The target is an FMN-binding domain-containing protein from Lactobacillus.

Target sequence: MIFKPGYYEAEIDNPARIKTEVKIEDKRIVDVKLYTLKDERPIEPDLAKEFKGQIIDAQSVNIDGVSAASILTKAVKSVVGKALADARI

Starting nanobody: QVQLVESGGGLVQAGGSLRLSCAASGFTVSGKLMRWYRQAPGKEREWVAAISSRSGSTYYADSVKGRFTISRDNAKNTVYLQMNSLKPEDTAVYYCNVRLGFFDDDGDDYWGQGTQVTVSA

Folding the sequences together gives this model.
């Protein structure tokens, strides 16, 4: 996948209420931030780091996720996928 | 009807400053991701700056970091791009952008008509 450089956001409310911020540099994903939608707080730091790492390594939302957080994994793949759709060439 | 109108462009000498405005109507800029792009002749449109929907955090392309500042005035429903230390390489048409949609939609991009910035050596 090749992405347009820039800064992208998306929100979903199903299966969880979360928001993402995604930064693209040199046509690659370089940062992914995840927040609860209502409180606008970062999600649990260890989970956020794991999702970010997997997405950056894969350069996509095609990731295994976190097995102990299956609903959140599904939500993260969905919301980041939505942000990346805006970045697609 | 969503509308973005850029203004404040013009001719300026290298080292000078300009402030661009993006007046929005049909939606409120508060709580929205607002972005600036630019397009030089013969080049693809490129991202310049963004202001986050939630926190007002700001992000910049490497080529403008430290020289340009994006800001938002919710009372005037307007986004600004302060451009300092301008270089001939900054010559371009500058566009304001917002992407609007609901949670279950992909959303649509909205663009202004653009404002020309020309920086002479």
């Amino acid at each position: 996948m090749i992405f347009k450089p820039g800064y992208y956001e998306a929100e979903i409310d199903n299966p969880a209420r979360i928001k993402t911020e995604v930064k693209i540099e040199d046509k690659r994903i370089v940062d992914v931030k995840l927040y609860t939608l209502k409180d606008e707080r970062p999600i649990e730091p260890d989970l956020a780091k794991e999702f970010k790492g997997q997405i950056i390594d894969a350069q996509s939302v095609n990731i295994d996720g976190v097995s102990a957080a299956s609903i959140l994994t599904k939500a993260v793949k969905s919301v980041v996928g939505k942000a990346l759709a805006d970045a697609r060439i | 009807q969503v509308q973005l109108v850029e203004s404040g462009g013009g001719l300026v000498q290298a080292g000078g400053s300009l402030r661009l405005s993006c007046a929005a109507s049909g939606f409120t800029v508060s709580g929205k991701l607002m972005r600036w792009y630019r397009q030089a002749p013969g080049k693809e449109r490129e991202w310049v700056a963004a202001i986050s929907s939630r926190s007002g955090s700001t992000y910049y392309a490497d080529s403008v970091k430290g020289r340009f500042t994006i800001s938002r005035d919710n009372a005037k429903n307007t986004v600004y791009l302060q451009m300092n230390s301008l270089k001939p390489e900054d010559t371009a048409v500058y566009y304001c952008n917002v992407r609007l949609g609901f949670f279950d939609d992909d959303g649509d991009d909205y663009w202004g008509q653009g404002t020309q910035v020309t920086v002479s050596a």

Every structure and outcome here was predicted, and none was measured.

The first design made the mutation S55->F in the nanobody's CDR2 (numbering is sequential along each chain), and it ranked far better than the start. Serine had made no lasting contact, whereas phenylalanine rested against the target's K19, Y35, L37 and E40. Even charged side chains have greasy stems, so this patch probably offered the ring a place to bury itself. This design became the reference, the base for further mutations.

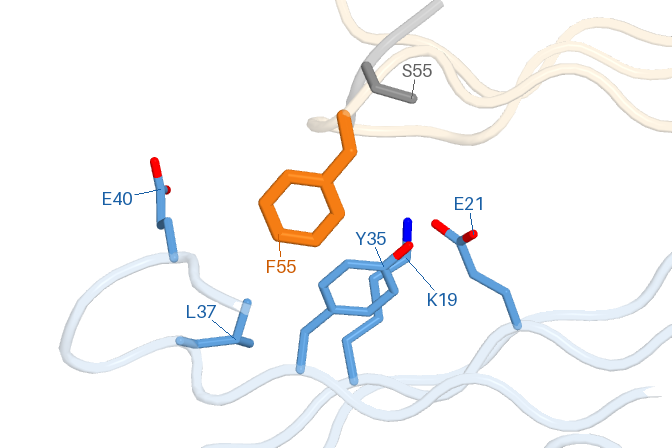
S55->F, with the old side chain in gray, the new one in orange, and target residues K19, E21, Y35, L37 and E40 in blue. Only one of the repeated predictions is pictured each time, with dashes for its possible hydrogen bonds; a bond that most other predictions lack is treated as absent in the text.

Pairing S52->N with F55->Y, both in CDR2, had a large negative effect. S52 had nestled against target Y7 and hydrogen-bonded to E21. The variant could not be placed reliably on the target, so its contacts were unknown and neither mutation could be singled out.

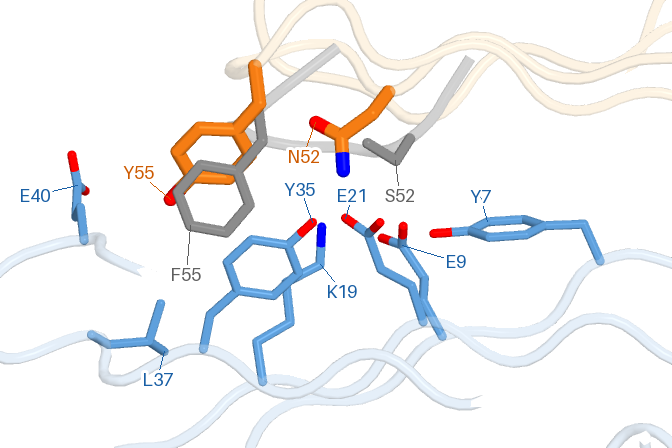
S52->N and F55->Y, overlaid on the reference pose near target Y7, K19, E21 and Y35.

S52->H, on its own, ranked far worse than the reference and yielded no trustworthy complex. A histidine ring may be too bulky for the spot where serine's small hydroxyl reached target E21.

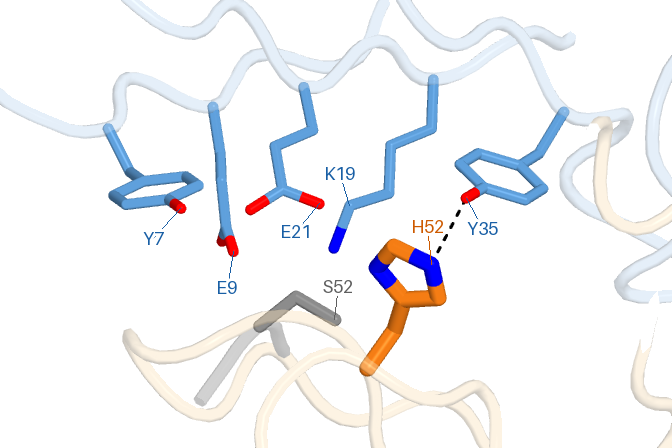
S52->H beside target Y7, E9, K19, E21 and Y35.

The CDR2 mutation R54->Y was strongly disfavored by the calculation. Arginine had formed salt bridges with target E11 and E40 while leaning on L37. Tyrosine's placement was uncertain, but losing a positive charge between acidic residues is a plausible cause.

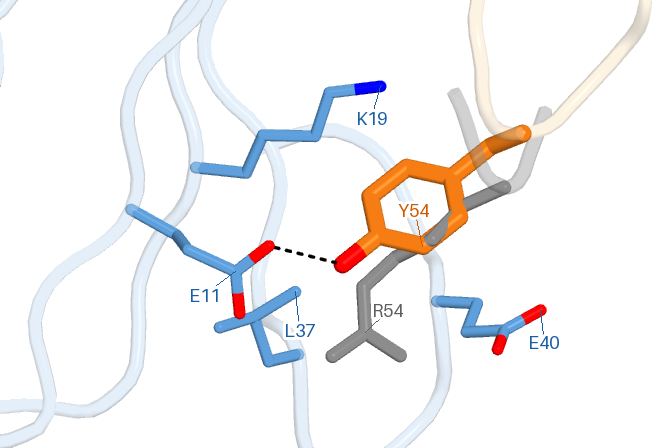
R54->Y with target E11, K19, L37 and E40.

A design combining A50->W in CDR2 with D104->A in CDR3 ranked far worse, with no dependable binding geometry. A50 had sat against target Y7, while D104 only grazed K82. Crowding by tryptophan seems the likelier problem, though the two were not separated.

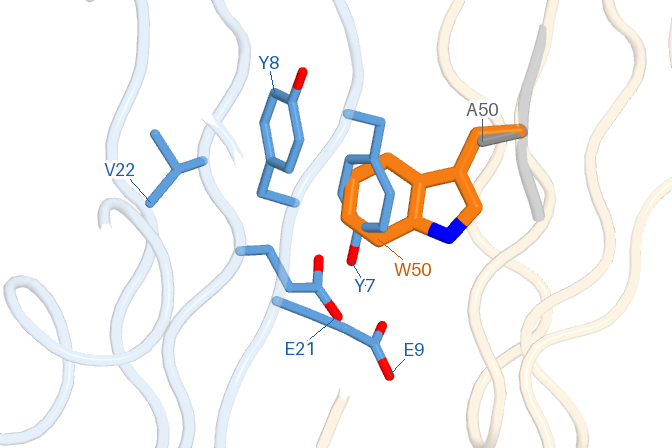
A50->W, overlaid on the reference pose near target Y7, Y8, E9 and E21.

In CDR1, L33->G had a strongly negative predicted effect. Leucine had covered target Y7 and E9, and glycine has no side chain to do so. That loss of nonpolar contact may explain why the model found no convincing fit.

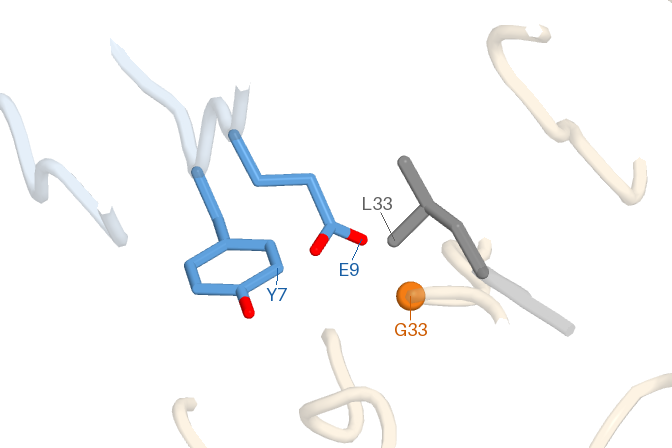
L33->G next to target Y7 and E9.

F55->Y together with F103->Y in CDR3 was heavily disfavored, and the complex was left unresolved. F55 had been well seated, while F103 merely brushed target E11 and D13. An added hydroxyl may be unwelcome at 55, but both designs with tyrosine there carried a second mutation.

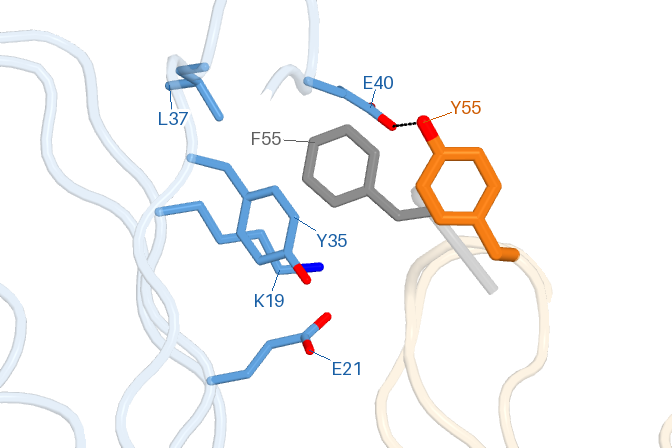
F55->Y among target K19, E21, Y35, L37 and E40.

With F55->R, the design ranked far worse. Arginine formed a salt bridge to target E21 and a hydrogen bond to Y35, but gave up the ring's contacts with K19, L37 and E40. The binder also lost hydrogen bonds from S52 to target E21 and from the S53 backbone to K19. Attractive new polar bonds apparently could not repay what was displaced.

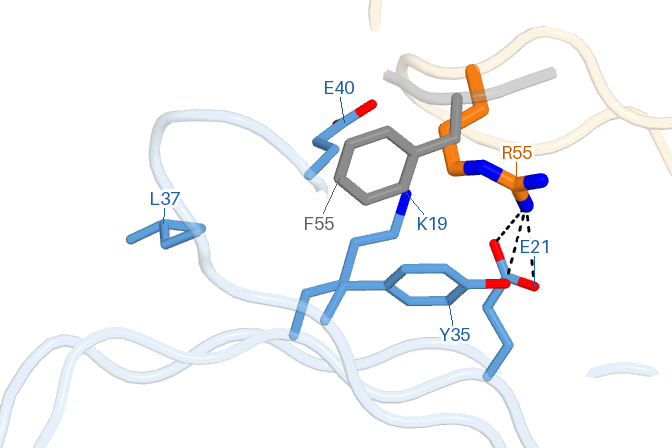
F55->R among target K19, E21, Y35, L37 and E40.

A design combining S57->N in CDR2 with F102->L in CDR3 ranked better. Serine had hardly reached target E21 and Y35, and the longer asparagine hydrogen-bonded to both, as suits an amide that can donate and accept. The binder's Y59 also gained a hydrogen bond to target K33. Position 102 made no consistent contact before or after, which points toward N57 without proving it. Both mutations were carried into the new reference.

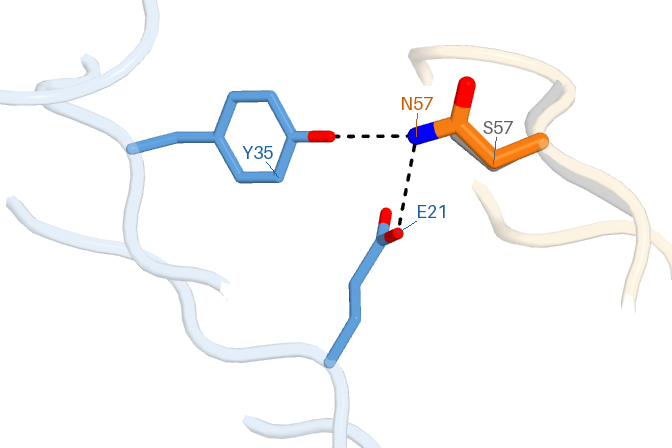
S57->N with target E21 and Y35.

The calculation strongly disfavored R54->N plus Y59->K, both in CDR2, and could not settle on a placement. Asparagine lacks the charge that had paired with target E11 and E40. Y59 had lain against target Y7 and hydrogen-bonded to E21 and K33, a mixed role lysine would struggle to fill. Either loss might have sufficed.

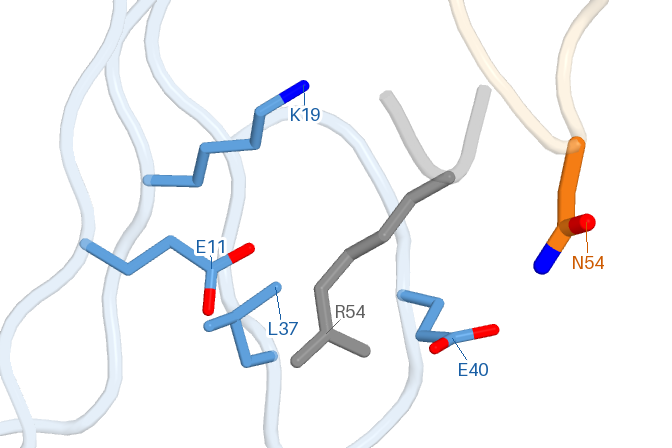
R54->N, overlaid on the reference pose near target E11, K19, L37 and E40.

F55->I ranked far worse. Isoleucine still touched target Y35 and E40 but no longer K19, and the binder's S52 lost its snug fit against target Y7 and E21. Being hydrophobic did not seem to be enough, perhaps because a branched chain cannot span the patch like a flat ring.

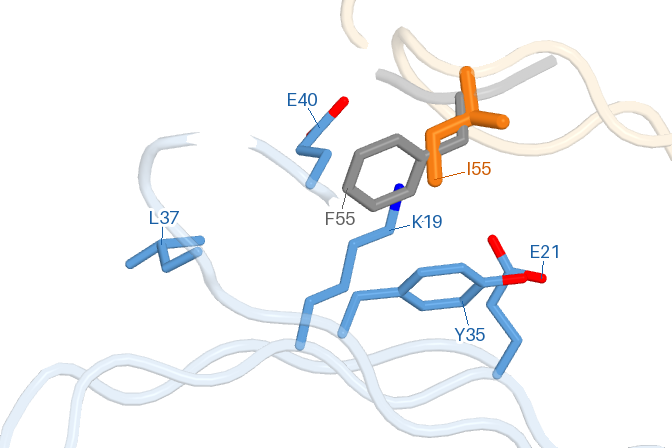
F55->I beside target K19, E21, Y35, L37 and E40.

The joint effect of F55->T and Y59->L was large and negative. The pair removed the rings that had met target Y35 and Y7, respectively, along with the hydroxyl at 59. No credible complex emerged to show which loss mattered more.

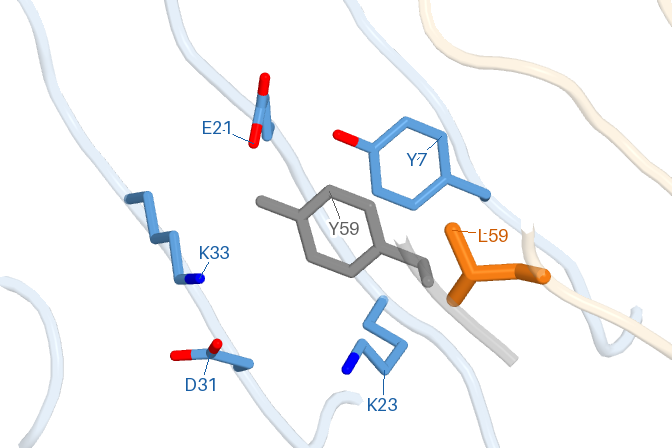
Y59->L with target Y7, E21, K23, D31 and K33.

L33->K with the CDR2 mutation S53->H was strongly disfavored, leaving the binder's position uncertain. S53 had hydrogen-bonded to target E9 and K19 through both backbone and side chain, a close fit that histidine might disrupt. Lysine also put a charge where leucine had covered target Y7.

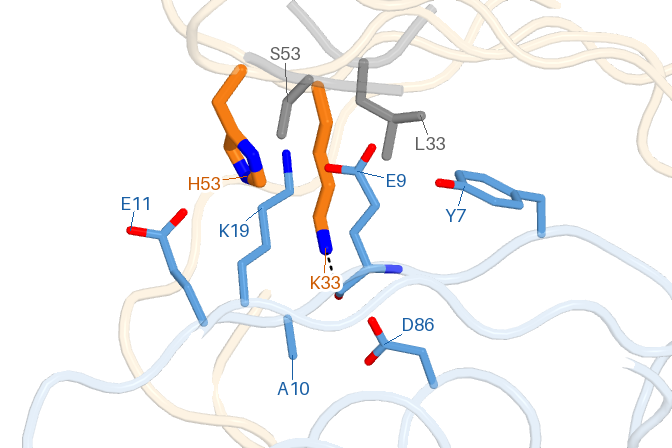
L33->K and S53->H near target Y7, E9, E11 and K19.

The design carrying F55->L and D104->T ranked far worse. Position 104 skimmed target K82 as before, but leucine held no stable contact at all. The binder's S52 lost its bond to target E21, and the S53 backbone its bond to K19, suggesting that CDR2 had loosened.

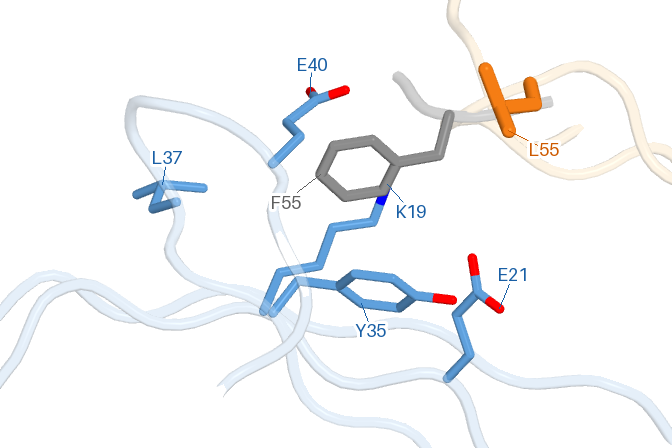
F55->L beside target K19, E21, Y35, L37 and E40.

F55->S, a return to the starting residue, had a large negative effect. A backbone hydrogen bond to target E40 replaced the ring's contacts, while the binder's S52 and S53 again lost some of theirs. Even with N57 present, phenylalanine appeared to help seat its neighbors.

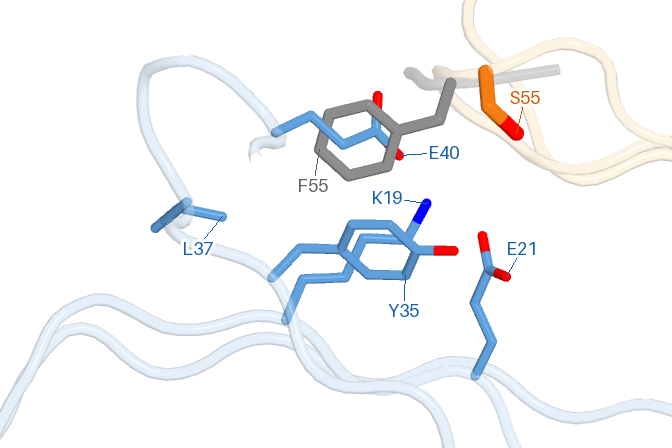
F55->S among target K19, E21, Y35, L37 and E40.

Introducing L33->E and Y59->D made the design rank far worse, with no reliable structure for the complex. The original residues had touched target E9 and E21, respectively, so the new acids may have been repelled, besides offering less nonpolar surface to target Y7.

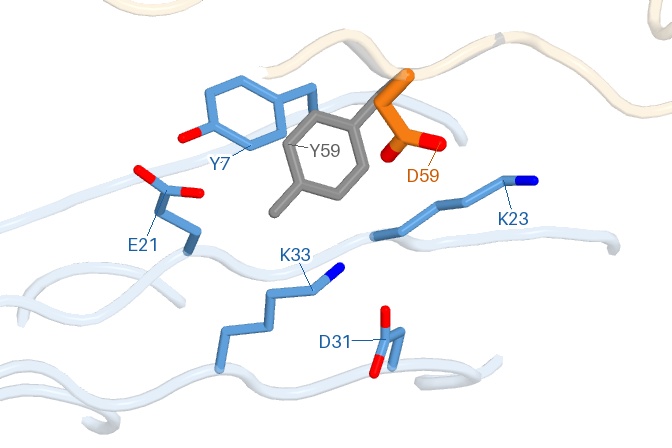
Y59->D, overlaid on the reference pose near target Y7, E21, D31 and K33.

S53->K with D106->Y in CDR3 was heavily disfavored, and its contacts could not be assigned. A long lysine probably fits poorly where serine bonded to target E9 and K19. Tyrosine, meanwhile, cannot keep D106's salt bridge to target K82, so the cause stayed ambiguous.

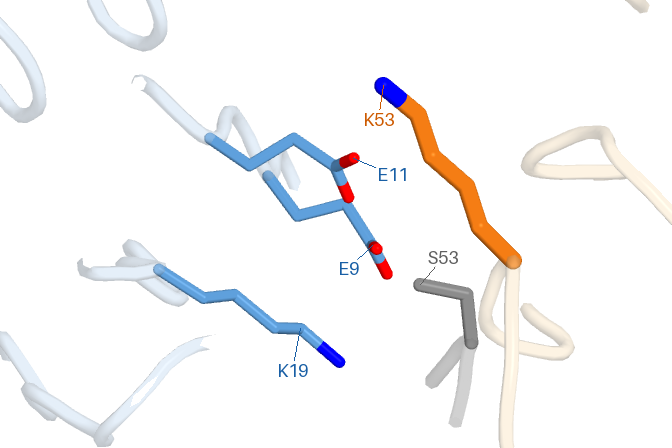
S53->K with target E9, E11 and K19.

For A50->W with Y59->E, the predicted effect was strongly negative, and no clear binding mode appeared. Both original residues had rested on target Y7. Tryptophan may have crowded that ring, and glutamate may have been repelled by target E21.

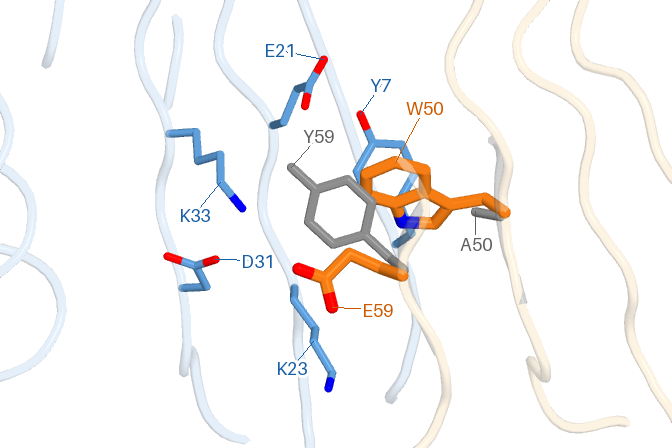
A50->W and Y59->E, overlaid on the reference pose near target Y7, E21, K23 and K33.

The best design overall carried S55->F, S57->N and F102->L. It ranked far better than the start, and its interface was predicted with confidence.

Final sequence: QVQLVESGGGLVQAGGSLRLSCAASGFTVSGKLMRWYRQAPGKEREWVAAISSRFGNTYYADSVKGRFTISRDNAKNTVYLQMNSLKPEDTAVYYCNVRLGLFDDDGDDYWGQGTQVTVSA

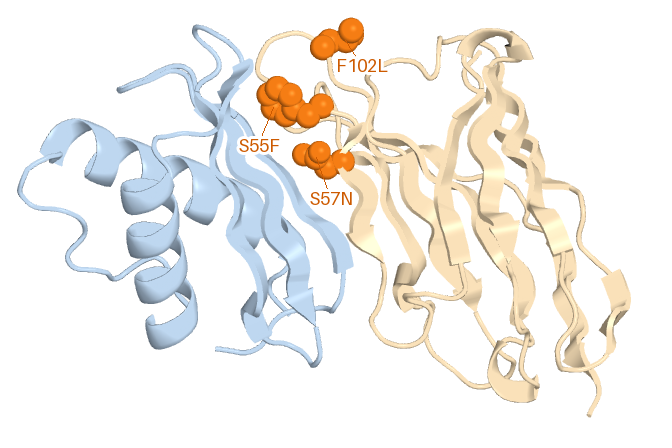
The whole final complex, with the target in pale blue, the binder in pale orange and the side chains that differ from the start as orange spheres.

The predictions favor a binder whose CDR2 fits closely against the target's strands. The clearest preference is phenylalanine at 55, lying across target K19, Y35 and E40; serine, isoleucine and arginine each ranked far worse there. Single mutations also support a small serine at 52 for target E21, a positive arginine at 54 for E11 and E40, and a nonpolar leucine at 33 over Y7 and E9.

Paired mutations give less direct support to serine at 53, asparagine at 57 and tyrosine at 59 as hydrogen-bonding partners, and to a compact alanine at 50. Around this core, the modelled binder sets W47 against target G6, Y7 and K23, and pairs R99 and D106 with the helical target residues D86 and K82, though none of these was probed alone.

The calculations argue against adding bulk at 50, 52 or 53, placing charges at 33 or 59, removing the charge at 54, or trading the ring at 55 for extra polar bonds.